The site on this DUF2249 domain-containing protein from Halorubrum poses a mixed chemical problem. A proline-rich loop and nearby helices offer nonpolar surface, but it lies among many acidic side chains and a few basic ones. A binder has to cover the nonpolar parts while leaving those charges either paired or in water.

Target sequence: MELETTALERTDAPADRPVETLDVRELGPPEPLRQTLELLADLPDETVLVQRNDRAPQFLYPKLDDRGYAHETVETDDAVVTAIWDEEDDAGGADGTAEVGDR

The binder is a 124-residue nanobody with this starting sequence: EVQLLESGGGEVQPGGSLRLSCAASGFTFSPYWMSWYRQAPGKQREWVSTIDTDGSTYYAESVKGRFTISRDNAKNTLYLQMSSLRAEDTAVYYCARFDLYHDYDRKGKPAHVWGQGTLVTVKP

Computed backbone of the complex, before any changes:
């Protein structure tokens, strides 16, 4: 069963992007945080990362915010799933030209 | 200067026990998560165990029930008591301090301070 895909549909994560998954439920600190941040550093910005954890990754959220990632966590029967993606605003196109749009 | 030095490795028969030590200098243990990792020949380094600042312990499934992590903050020393050793436990064991200190750079990866490693060989 593709639980990551189902949980992802319950979030605002972009549905038309490549998806990478990371299961950290059997890992203790700092490994969920370390592996998630290392993988994000290596992934293309368009890739959505889905982390499966045994609890909400509270220490991760500020690091994601600081790095400009959007994130959303949902609970399923067997995991706490966090979707992580590049915020959708004009990825890589603002080369001194601001996008016209009120957000 | 921050340094970690492992000791206590050696050869042991299956089912045997070893106690690894990691002496730290240049920092005080108590505010850090401290961990053991291991790297078997031809494999990537893998997480083994962590002890949190409040003494909570965590173990990889492959070692749970056989290994015990502990720390002595007064001596700045981390320990790993290994028992019921198996051939698959053969590896270089590394002590590590996790450094989550990094900036807002997406390319910035968390870092560890690593020790030099100590070899554990399980042979009949």
């Amino acid at each position: 069963m593709e639980l990551e895909t189902t949980a992802l549909e319950r979030t605002d994560a972009p549905a038309d992007r490549p998806v990478e998954t990371l299961d950290v439920r059997e890992l203790g600190p700092p490994e969920p945080l370390r592996q998630t941040l290392e993988l994000l550093a290596d992934l293309p910005d368009e890739t959505v990362l889905v982390q499966r954890n045994d609890r909400a990754p509270q220490f991760l959220y500020p690091k994601l915010d600081d790095r400009g990632y959007a994130h959303e966590t949902v609970e399923t029967d067997d995991a706490v799933v966090t979707a992580i993606w590049d915020e959708e605003d004009d990825a890589g196109g603002a080369d001194g030209t601001a996008e016209v749009g009120d957000r | 200067e921050v340094q970690l030095l492992e000791s206590g490795g050696g050869e042991v028969q299956p089912g045997g026990s070893l106690r690894l030590s990691c002496a730290a200098s240049g920092f005080t243990f108590s505010p850090y998560w401290m961990s053991w990792y291991r790297q078997a020949p031809g494999k990537q380094r893998e997480w083994v165990s962590t002890i949190d600042t409040d003494g909570s312990t965590y173990y990889a499934e492959s070692v749970k029930g056989r290994f015990t992590i502990s720390r002595d903050n007064a001596k700045n020393t981390l320990y790993l008591q290994m028992s019921s050793l198996r051939a698959e436990d053969t590896a270089v064991y590394y002590c590590a301090r996790f450094d989550l200190y990094h900036d807002y750079d997406r390319k910035g990866k968390p870092a560890h301070v690593w020790g030099q490693g100590t070899l554990v060989t399980v042979k009949p």

Numbering runs sequentially along each chain and follows no antibody scheme. All structures and binding effects described here are computed, and none has been measured.

At the start, binder Trp33, Tyr37, Trp47, Thr50 and Tyr58 gather around the target's Leu27 to Glu31 stretch, while the CDR3 loop reaches across the neighbouring helices. Each trial makes its swaps in the baseline, the best design so far, and is ranked against it.

## Trial 1: positions 52 and 106

Asp52→Ile changes a CDR2 residue with no stable contact. Arg106→Glu reverses a CDR3 charge that forms salt bridges with target Asp45 and Asp86. The variant is predicted to bind more tightly and becomes the baseline. Ile52 rests on target Pro29, Glu106 finds no lasting partner, and other CDR3 contacts rearrange. The nonpolar contact may outweigh the lost salt bridges, but neither swap is tested alone.

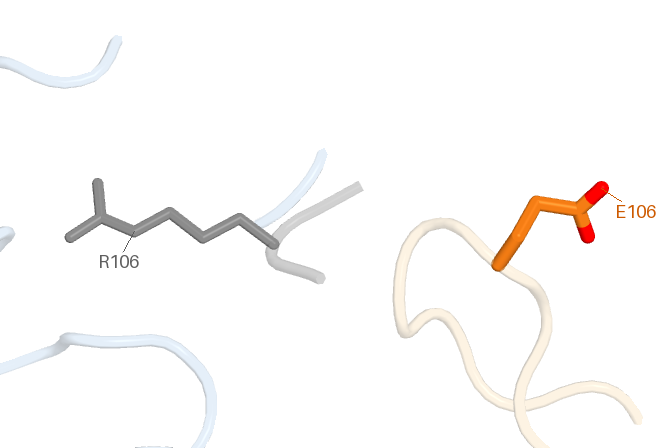
Arg106→Glu, old binder overlaid on the new pose, with the old side chain gray and the new orange; target residues, blue elsewhere, are too distant to draw. Throughout, dashed lines are the polar contacts of just the one model drawn; the description keeps to bonds found in a majority of the models.

## Trial 2: positions 101, 104 and 108

Tyr101→Pro, Tyr104→Gly and Gly108→Ala all fall in CDR3. Tyr101 grazes target Lys63, Tyr104 packs against it, and the Gly108 backbone hydrogen-bonds to target Arg67. The result is a predicted gain, and all three carry forward. Pro101 and Gly104 make only slight contact, Ala108 keeps the hydrogen bond, and binder Phe98 and Glu106 now meet target Arg34 and Arg67, respectively. Proline and alanine may favor a useful loop shape.

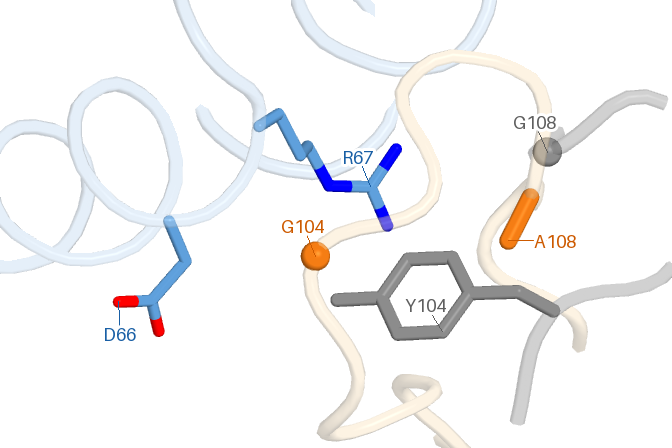
Tyr104→Gly and Gly108→Ala beside target Asp66 and Arg67, old binder overlaid on the new pose.

## Trial 3: positions 50 and 104

Thr50→Trp replaces a CDR2 residue that touches target Pro29 and hydrogen-bonds to its backbone. Gly104→Glu adds a charge where glycine skims target Asp66. The variant scores far below the baseline and cannot be placed reliably on the target. Crowding at the proline loop, a lost hydrogen bond and repulsion between acids are all possible causes.

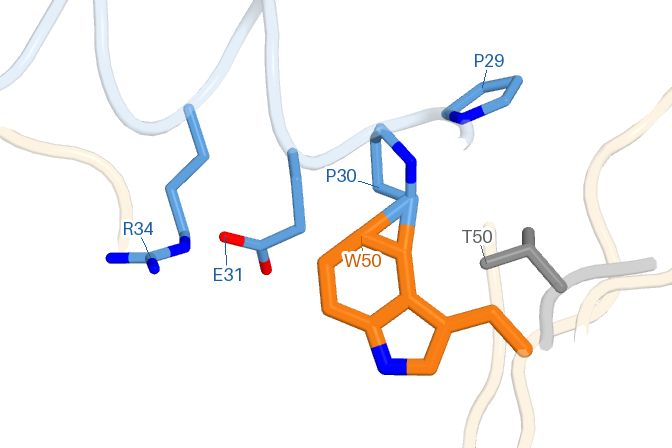
Thr50→Trp with target Pro29, Pro30, Glu31 and Arg34.

## Trial 4: positions 50 and 110

Thr50→Tyr alters the same partner of target Pro29, while Pro110→Asn changes a CDR3 residue lying against target Arg34 and Leu37. A large predicted loss follows. The modelled complex is too uncertain to read. Tyrosine may be too big for position 50, and asparagine lacks proline's rigid, nonpolar ring.

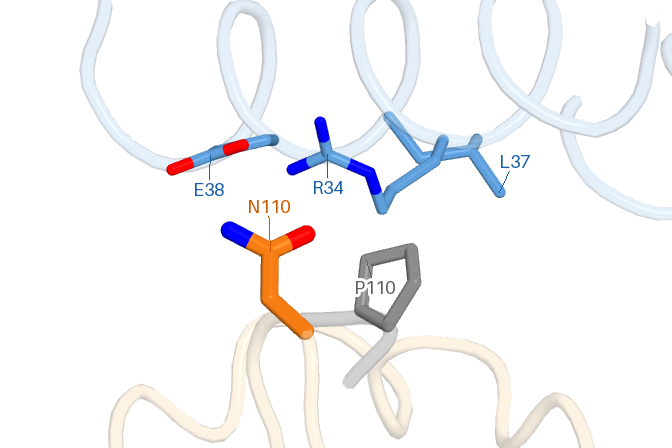
Pro110→Asn with target Arg34, Leu37 and Glu38.

## Trial 5: positions 35 and 58

Ser35→Trp in CDR1 accompanies Tyr58→Arg in CDR2. The serine just reaches target Pro29 and Pro30, and the tyrosine leans on Pro29. This variant is predicted to bind far more weakly, and no dependable binding geometry emerges. Tryptophan could overfill the space beside the prolines, and arginine could be repelled by target Arg55.

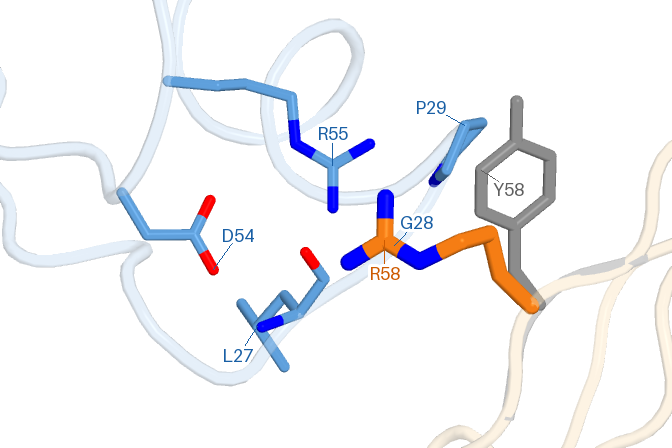
Tyr58→Arg, overlaid on the earlier pose, with target Leu27, Gly28, Pro29, Asp54 and Arg55.

## Trial 6: positions 52 and 105

Ile52→Trp and, in CDR3, Asp105→Trp enlarge lightly engaged residues: Ile52 now only brushes target Pro29 and Phe59, and Asp105 grazes target Arg67. The pair scores far below the baseline. Trp52 packs against target Phe59, Trp105 has no stable partner, and binder Glu106 leaves target Arg67. These modest changes do not explain so large a drop.

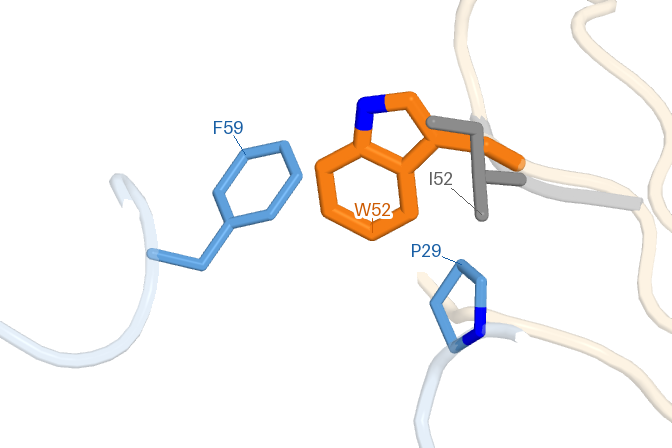
Ile52→Trp with target Pro29 and Phe59.

## Trial 7: positions 52, 98 and 104

Ile52→Val and Gly104→Asp change residues in faint contact, the first with target Pro29 and Phe59, the second with Asp66. Phe98→Ile removes a CDR3 ring seated on target Pro30, Leu33 and Arg34. The predicted loss is large, and the binder's position becomes uncertain. Smaller side chains may leave the nonpolar patch underfilled, and Asp104 may repel target Asp66.

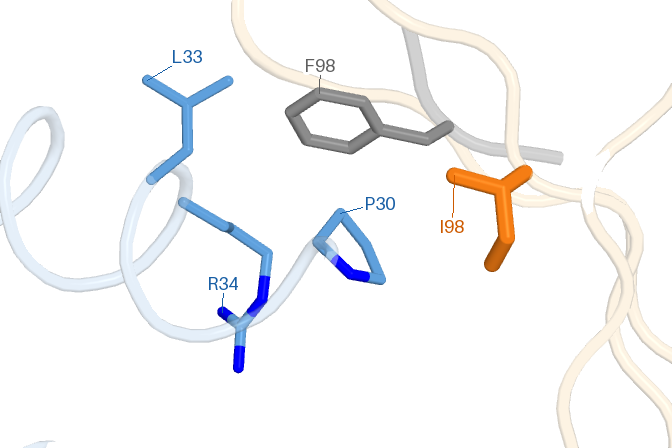
Phe98→Ile with target Pro30, Leu33 and Arg34.

## Trial 8: positions 100 and 106

Leu100→Met changes a CDR3 residue lying on target Lys63. Glu106→Arg replaces an acid that touches target Arg67 and sits near the like charges of Asp45 and Asp86. The variant scores above the baseline and takes its place.

Met100 reaches target Leu37 as well as Lys63. Arg106 forms salt bridges with target Asp45 and Asp86, hydrogen-bonds to the backbone of Arg67 and Gly68, and lies against Arg67 and Tyr69. Both swaps plausibly help, one by extending nonpolar contact and the other by turning repulsion into attraction.

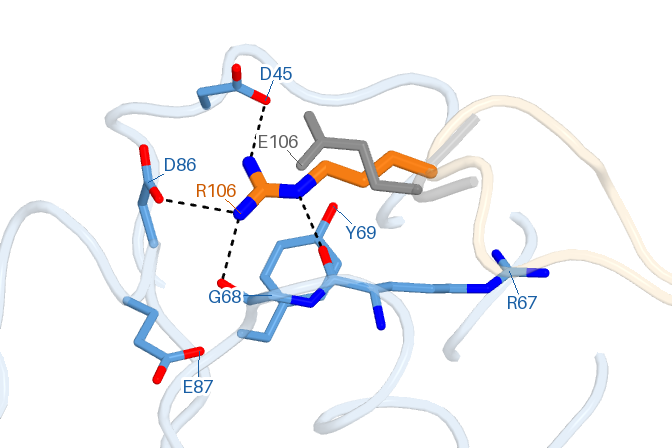
Glu106→Arg with target Asp45, Arg67, Gly68, Tyr69, Asp86 and Glu87.

## Trial 9: positions 102, 104 and 112

His102→Asp, Gly104→Tyr and His112→Leu alter the margins of CDR3. His102 has no lasting contact, Gly104 skims target Asp66 and Arg67, and His112 skims target Pro30, Glu31 and Arg34. Predicted binding is about unchanged, so the baseline stays. Tyr104 settles on target Asp66 and Leu112 on target Arg34. Binder Asp103 pairs with target Lys63 but also approaches Asp66, so attraction and repulsion may cancel.

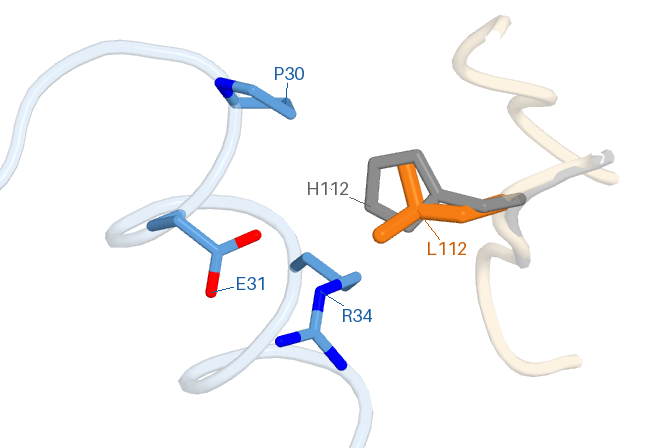
His112→Leu with target Pro30, Glu31 and Arg34.

## Trial 10: positions 52 and 106

Ile52→Trp changes a residue now resting on target Phe59, and Arg106→Met removes the charge paired with target Asp45 and Asp86. The variant is predicted to bind much more weakly. Trp52 holds no steady contact. Met106 touches target Tyr69 and Asp86 but makes none of arginine's polar bonds. Either swap could be responsible, and a new salt bridge from binder Lys107 to target Asp45 apparently fails to compensate.

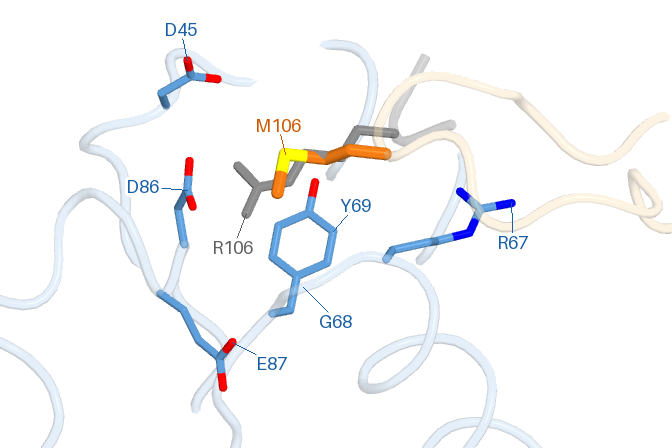
Arg106→Met with target Asp45, Arg67, Tyr69 and Asp86.

## Trial 11: positions 100 and 109

Met100→Leu shortens the side chain spanning target Leu37 and Lys63. Lys109→Pro replaces a CDR3 residue that lies along target Glu38 and Ala41 and forms a salt bridge with Asp42. The outcome is a predicted loss. Leu100 no longer reaches target Leu37, Pro109 keeps the packing without the salt bridge, and binder Ala108 loses its hydrogen bond to target Arg67. Each may contribute.

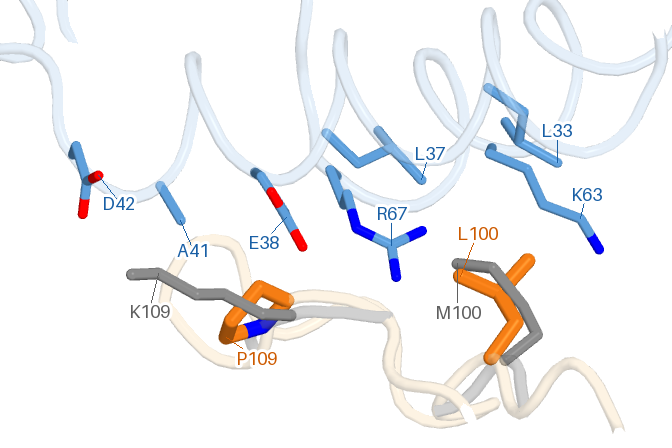
Met100→Leu and Lys109→Pro with target Leu37, Glu38, Ala41, Asp42 and Lys63.

## Trial 12: positions 105 and 112

Asp105→Tyr changes a residue grazing target Arg67, and His112→Leu one at the fringe of target Pro30, Glu31 and Arg34. The variant scores about level with the baseline and is not kept. Tyr105 remains peripheral, while Leu112 again packs against target Arg34. That added contact seems to be worth little.

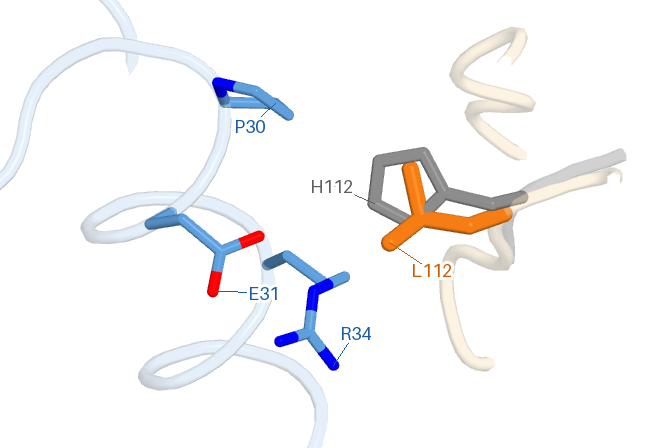
His112→Leu beside target Pro30, Glu31 and Arg34.

## Trial 13: positions 101 and 105

Pro101→Trp and Asp105→Tyr replace residues that only brush target Arg67. The pair is predicted to bind more weakly. Trp101 finds no stable partner, and Tyr105 stays in slight contact. Since Tyr105 is also present in the neutral trial 12, suspicion falls on position 101, perhaps through loop shape, though the contacts offer no explanation.

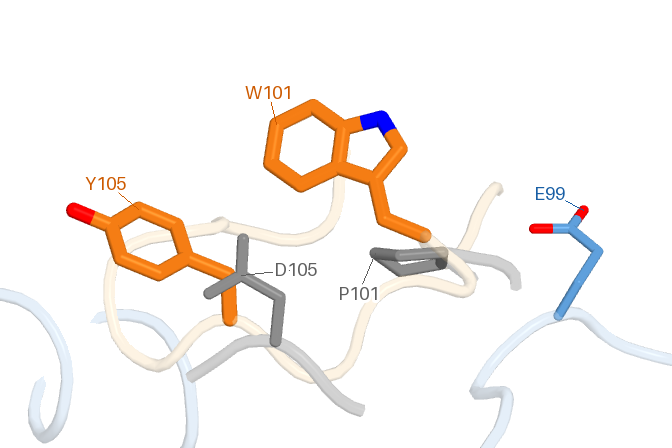
Pro101→Trp and Asp105→Tyr with target Glu99, old binder overlaid on the new pose.

## Trial 14: positions 33 and 58

Trp33→Ser removes a CDR1 ring covering target Pro29, Pro30, Leu33 and Phe59, and Tyr58→Asn removes another from Pro29. The variant scores far below the baseline. Ser33 makes no lasting contact, whereas Asn58 still meets target Pro29. Uncovering the nonpolar patch beneath the tryptophan is the likelier cause.

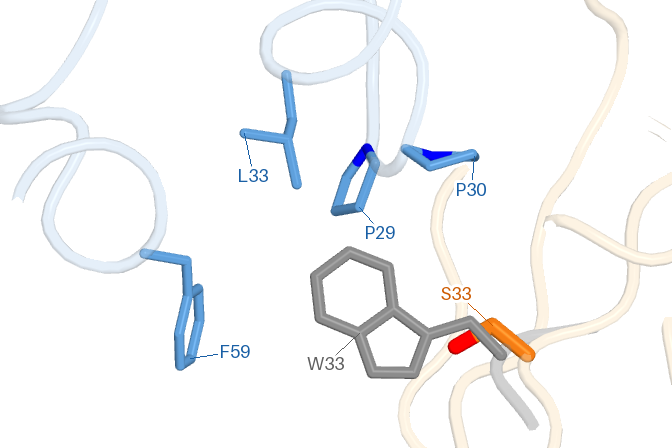
Trp33→Ser with target Pro29, Pro30, Leu33 and Phe59.

## Trial 15: positions 35 and 104

Ser35→Phe adds bulk where serine just reaches target Pro29 and Pro30, as does Gly104→Leu beside target Asp66 and Arg67. A large predicted loss results. Phe35 presses on target Pro30 and Leu104 on target Asp66, but binder Trp33 and Phe98 both lose target Leu33, which binder Met100 picks up. The new ring may push its aromatic neighbours out of place.

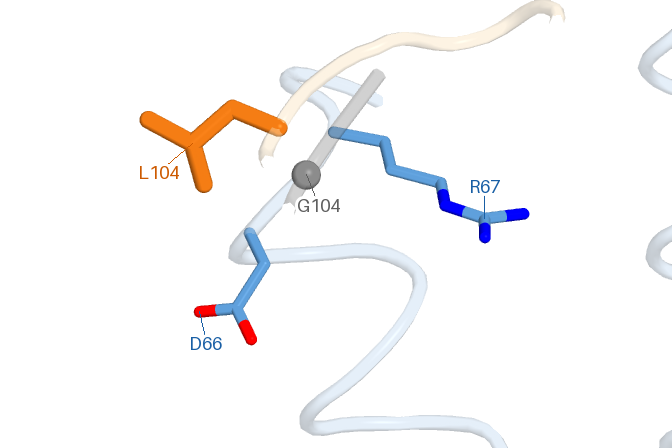
Gly104→Leu with target Asp66 and Arg67.

## Trial 16: positions 106 and 107

Arg106→Lys keeps a positive charge on the partner of target Asp45 and Asp86. Lys107→Pro changes its CDR3 neighbour, which touches target Ala41 and hydrogen-bonds to its backbone. The variant is predicted to bind more weakly. Lys106 has no steady partner, and Pro107 lies on target Asp66 and Arg67 instead. Lysine may be a poor substitute for arginine's broad hydrogen-bonding head, or proline may redirect the loop.

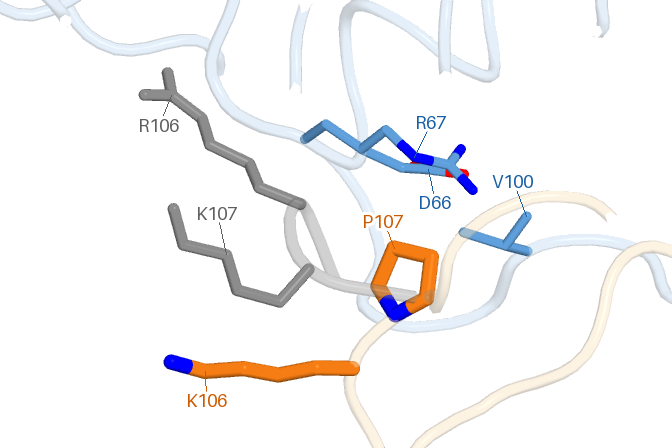
Arg106→Lys and Lys107→Pro with target Asp66, Arg67 and Val100, old binder overlaid on the new pose.

## Trial 17: positions 58 and 108

Tyr58→Lys replaces a ring resting on target Pro29, and Ala108→Gln a residue whose backbone bonds to target Arg67. Together they score below the baseline. Lys58 still touches target Pro29 but brings its charge near Arg55, and Gln108 loses the hydrogen bond. Repulsion and a shifted backbone could both matter.

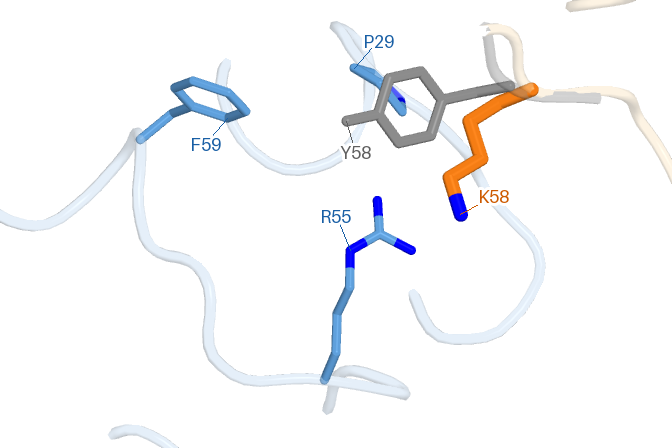
Tyr58→Lys with target Pro29, Arg55 and Phe59.

## Trial 18: positions 50 and 98

Thr50→Tyr changes the residue bonded to the backbone of target Pro29, and Phe98→Leu the ring on target Pro30, Leu33 and Arg34. The predicted loss is large. Tyr50 contacts both target prolines without that hydrogen bond, and Leu98 falls short of target Leu33. Every variant with an aromatic residue at 50 fares badly, suggesting limited room, although each carries another swap.

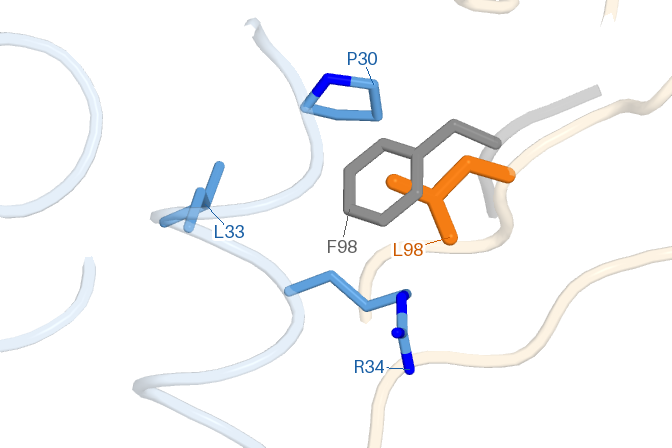
Phe98→Leu with target Pro30, Leu33 and Arg34.

## Trial 19: positions 107 and 109

Lys107→Gly removes a side chain at target Ala41, and Lys109→Pro one that touches target Glu38 and Ala41 and pairs with Asp42. The variant scores below the baseline. Gly107 disengages, Pro109 retains only target Glu38, and binder Ala108 loses its bond to target Arg67. That bond also disappears in trial 11, suggesting that Pro109 disturbs the backbone besides removing a charge.

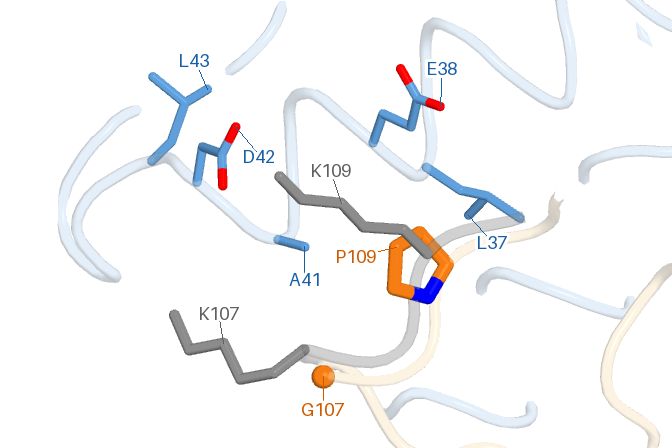
Lys107→Gly and Lys109→Pro with target Leu37, Glu38, Ala41, Asp42 and Leu43.

## The final design

The best of the series comes from trial 8: EVQLLESGGGEVQPGGSLRLSCAASGFTFSPYWMSWYRQAPGKQREWVSTIITDGSTYYAESVKGRFTISRDNAKNTLYLQMSSLRAEDTAVYYCARFDMPHDGDRKAKPAHVWGQGTLVTVKP

It differs from the start by Asp52→Ile, Leu100→Met, Tyr101→Pro, Tyr104→Gly and Gly108→Ala, with arginine back at 106. It is predicted to bind far more tightly than the start, and its interface is modelled with confidence.

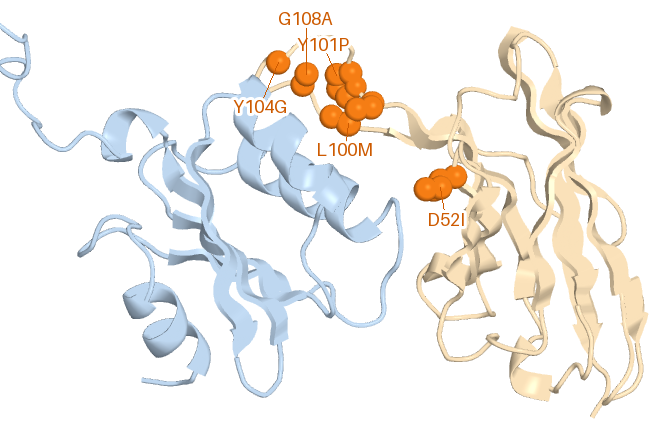
The final complex, target pale blue and binder pale orange, with side chains that differ from the start as orange spheres.

## What this target wants

Because the swaps come in groups, preferences at single positions are inferences. The predictions favor aromatic cover from binder Trp33 and Phe98 over the target patch of Pro29, Pro30, Leu33 and Phe59, flanked by nonpolar packing from binder Ile52, Tyr58, Met100 and Pro110. A compact hydrogen-bond donor such as Thr50 suits the proline loop. Framework Tyr37 and Trp47 also make contact there but are never varied.

At the acidic end of the site, they favor binder Arg106 against target Asp45 and Asp86, binder Lys109 against target Asp42, and binder Lys107 at target Ala41. Binder Pro101, Gly104 and Ala108 may help shape the loop that presents them.

The predictions argue against large rings at binder positions 35 and 50, tryptophan at 52 or 101, smaller side chains at 33 and 98, positive charge at 58, and proline at 107 or 109. Extra contact at the margin, as with Leu112, brings no evident predicted gain.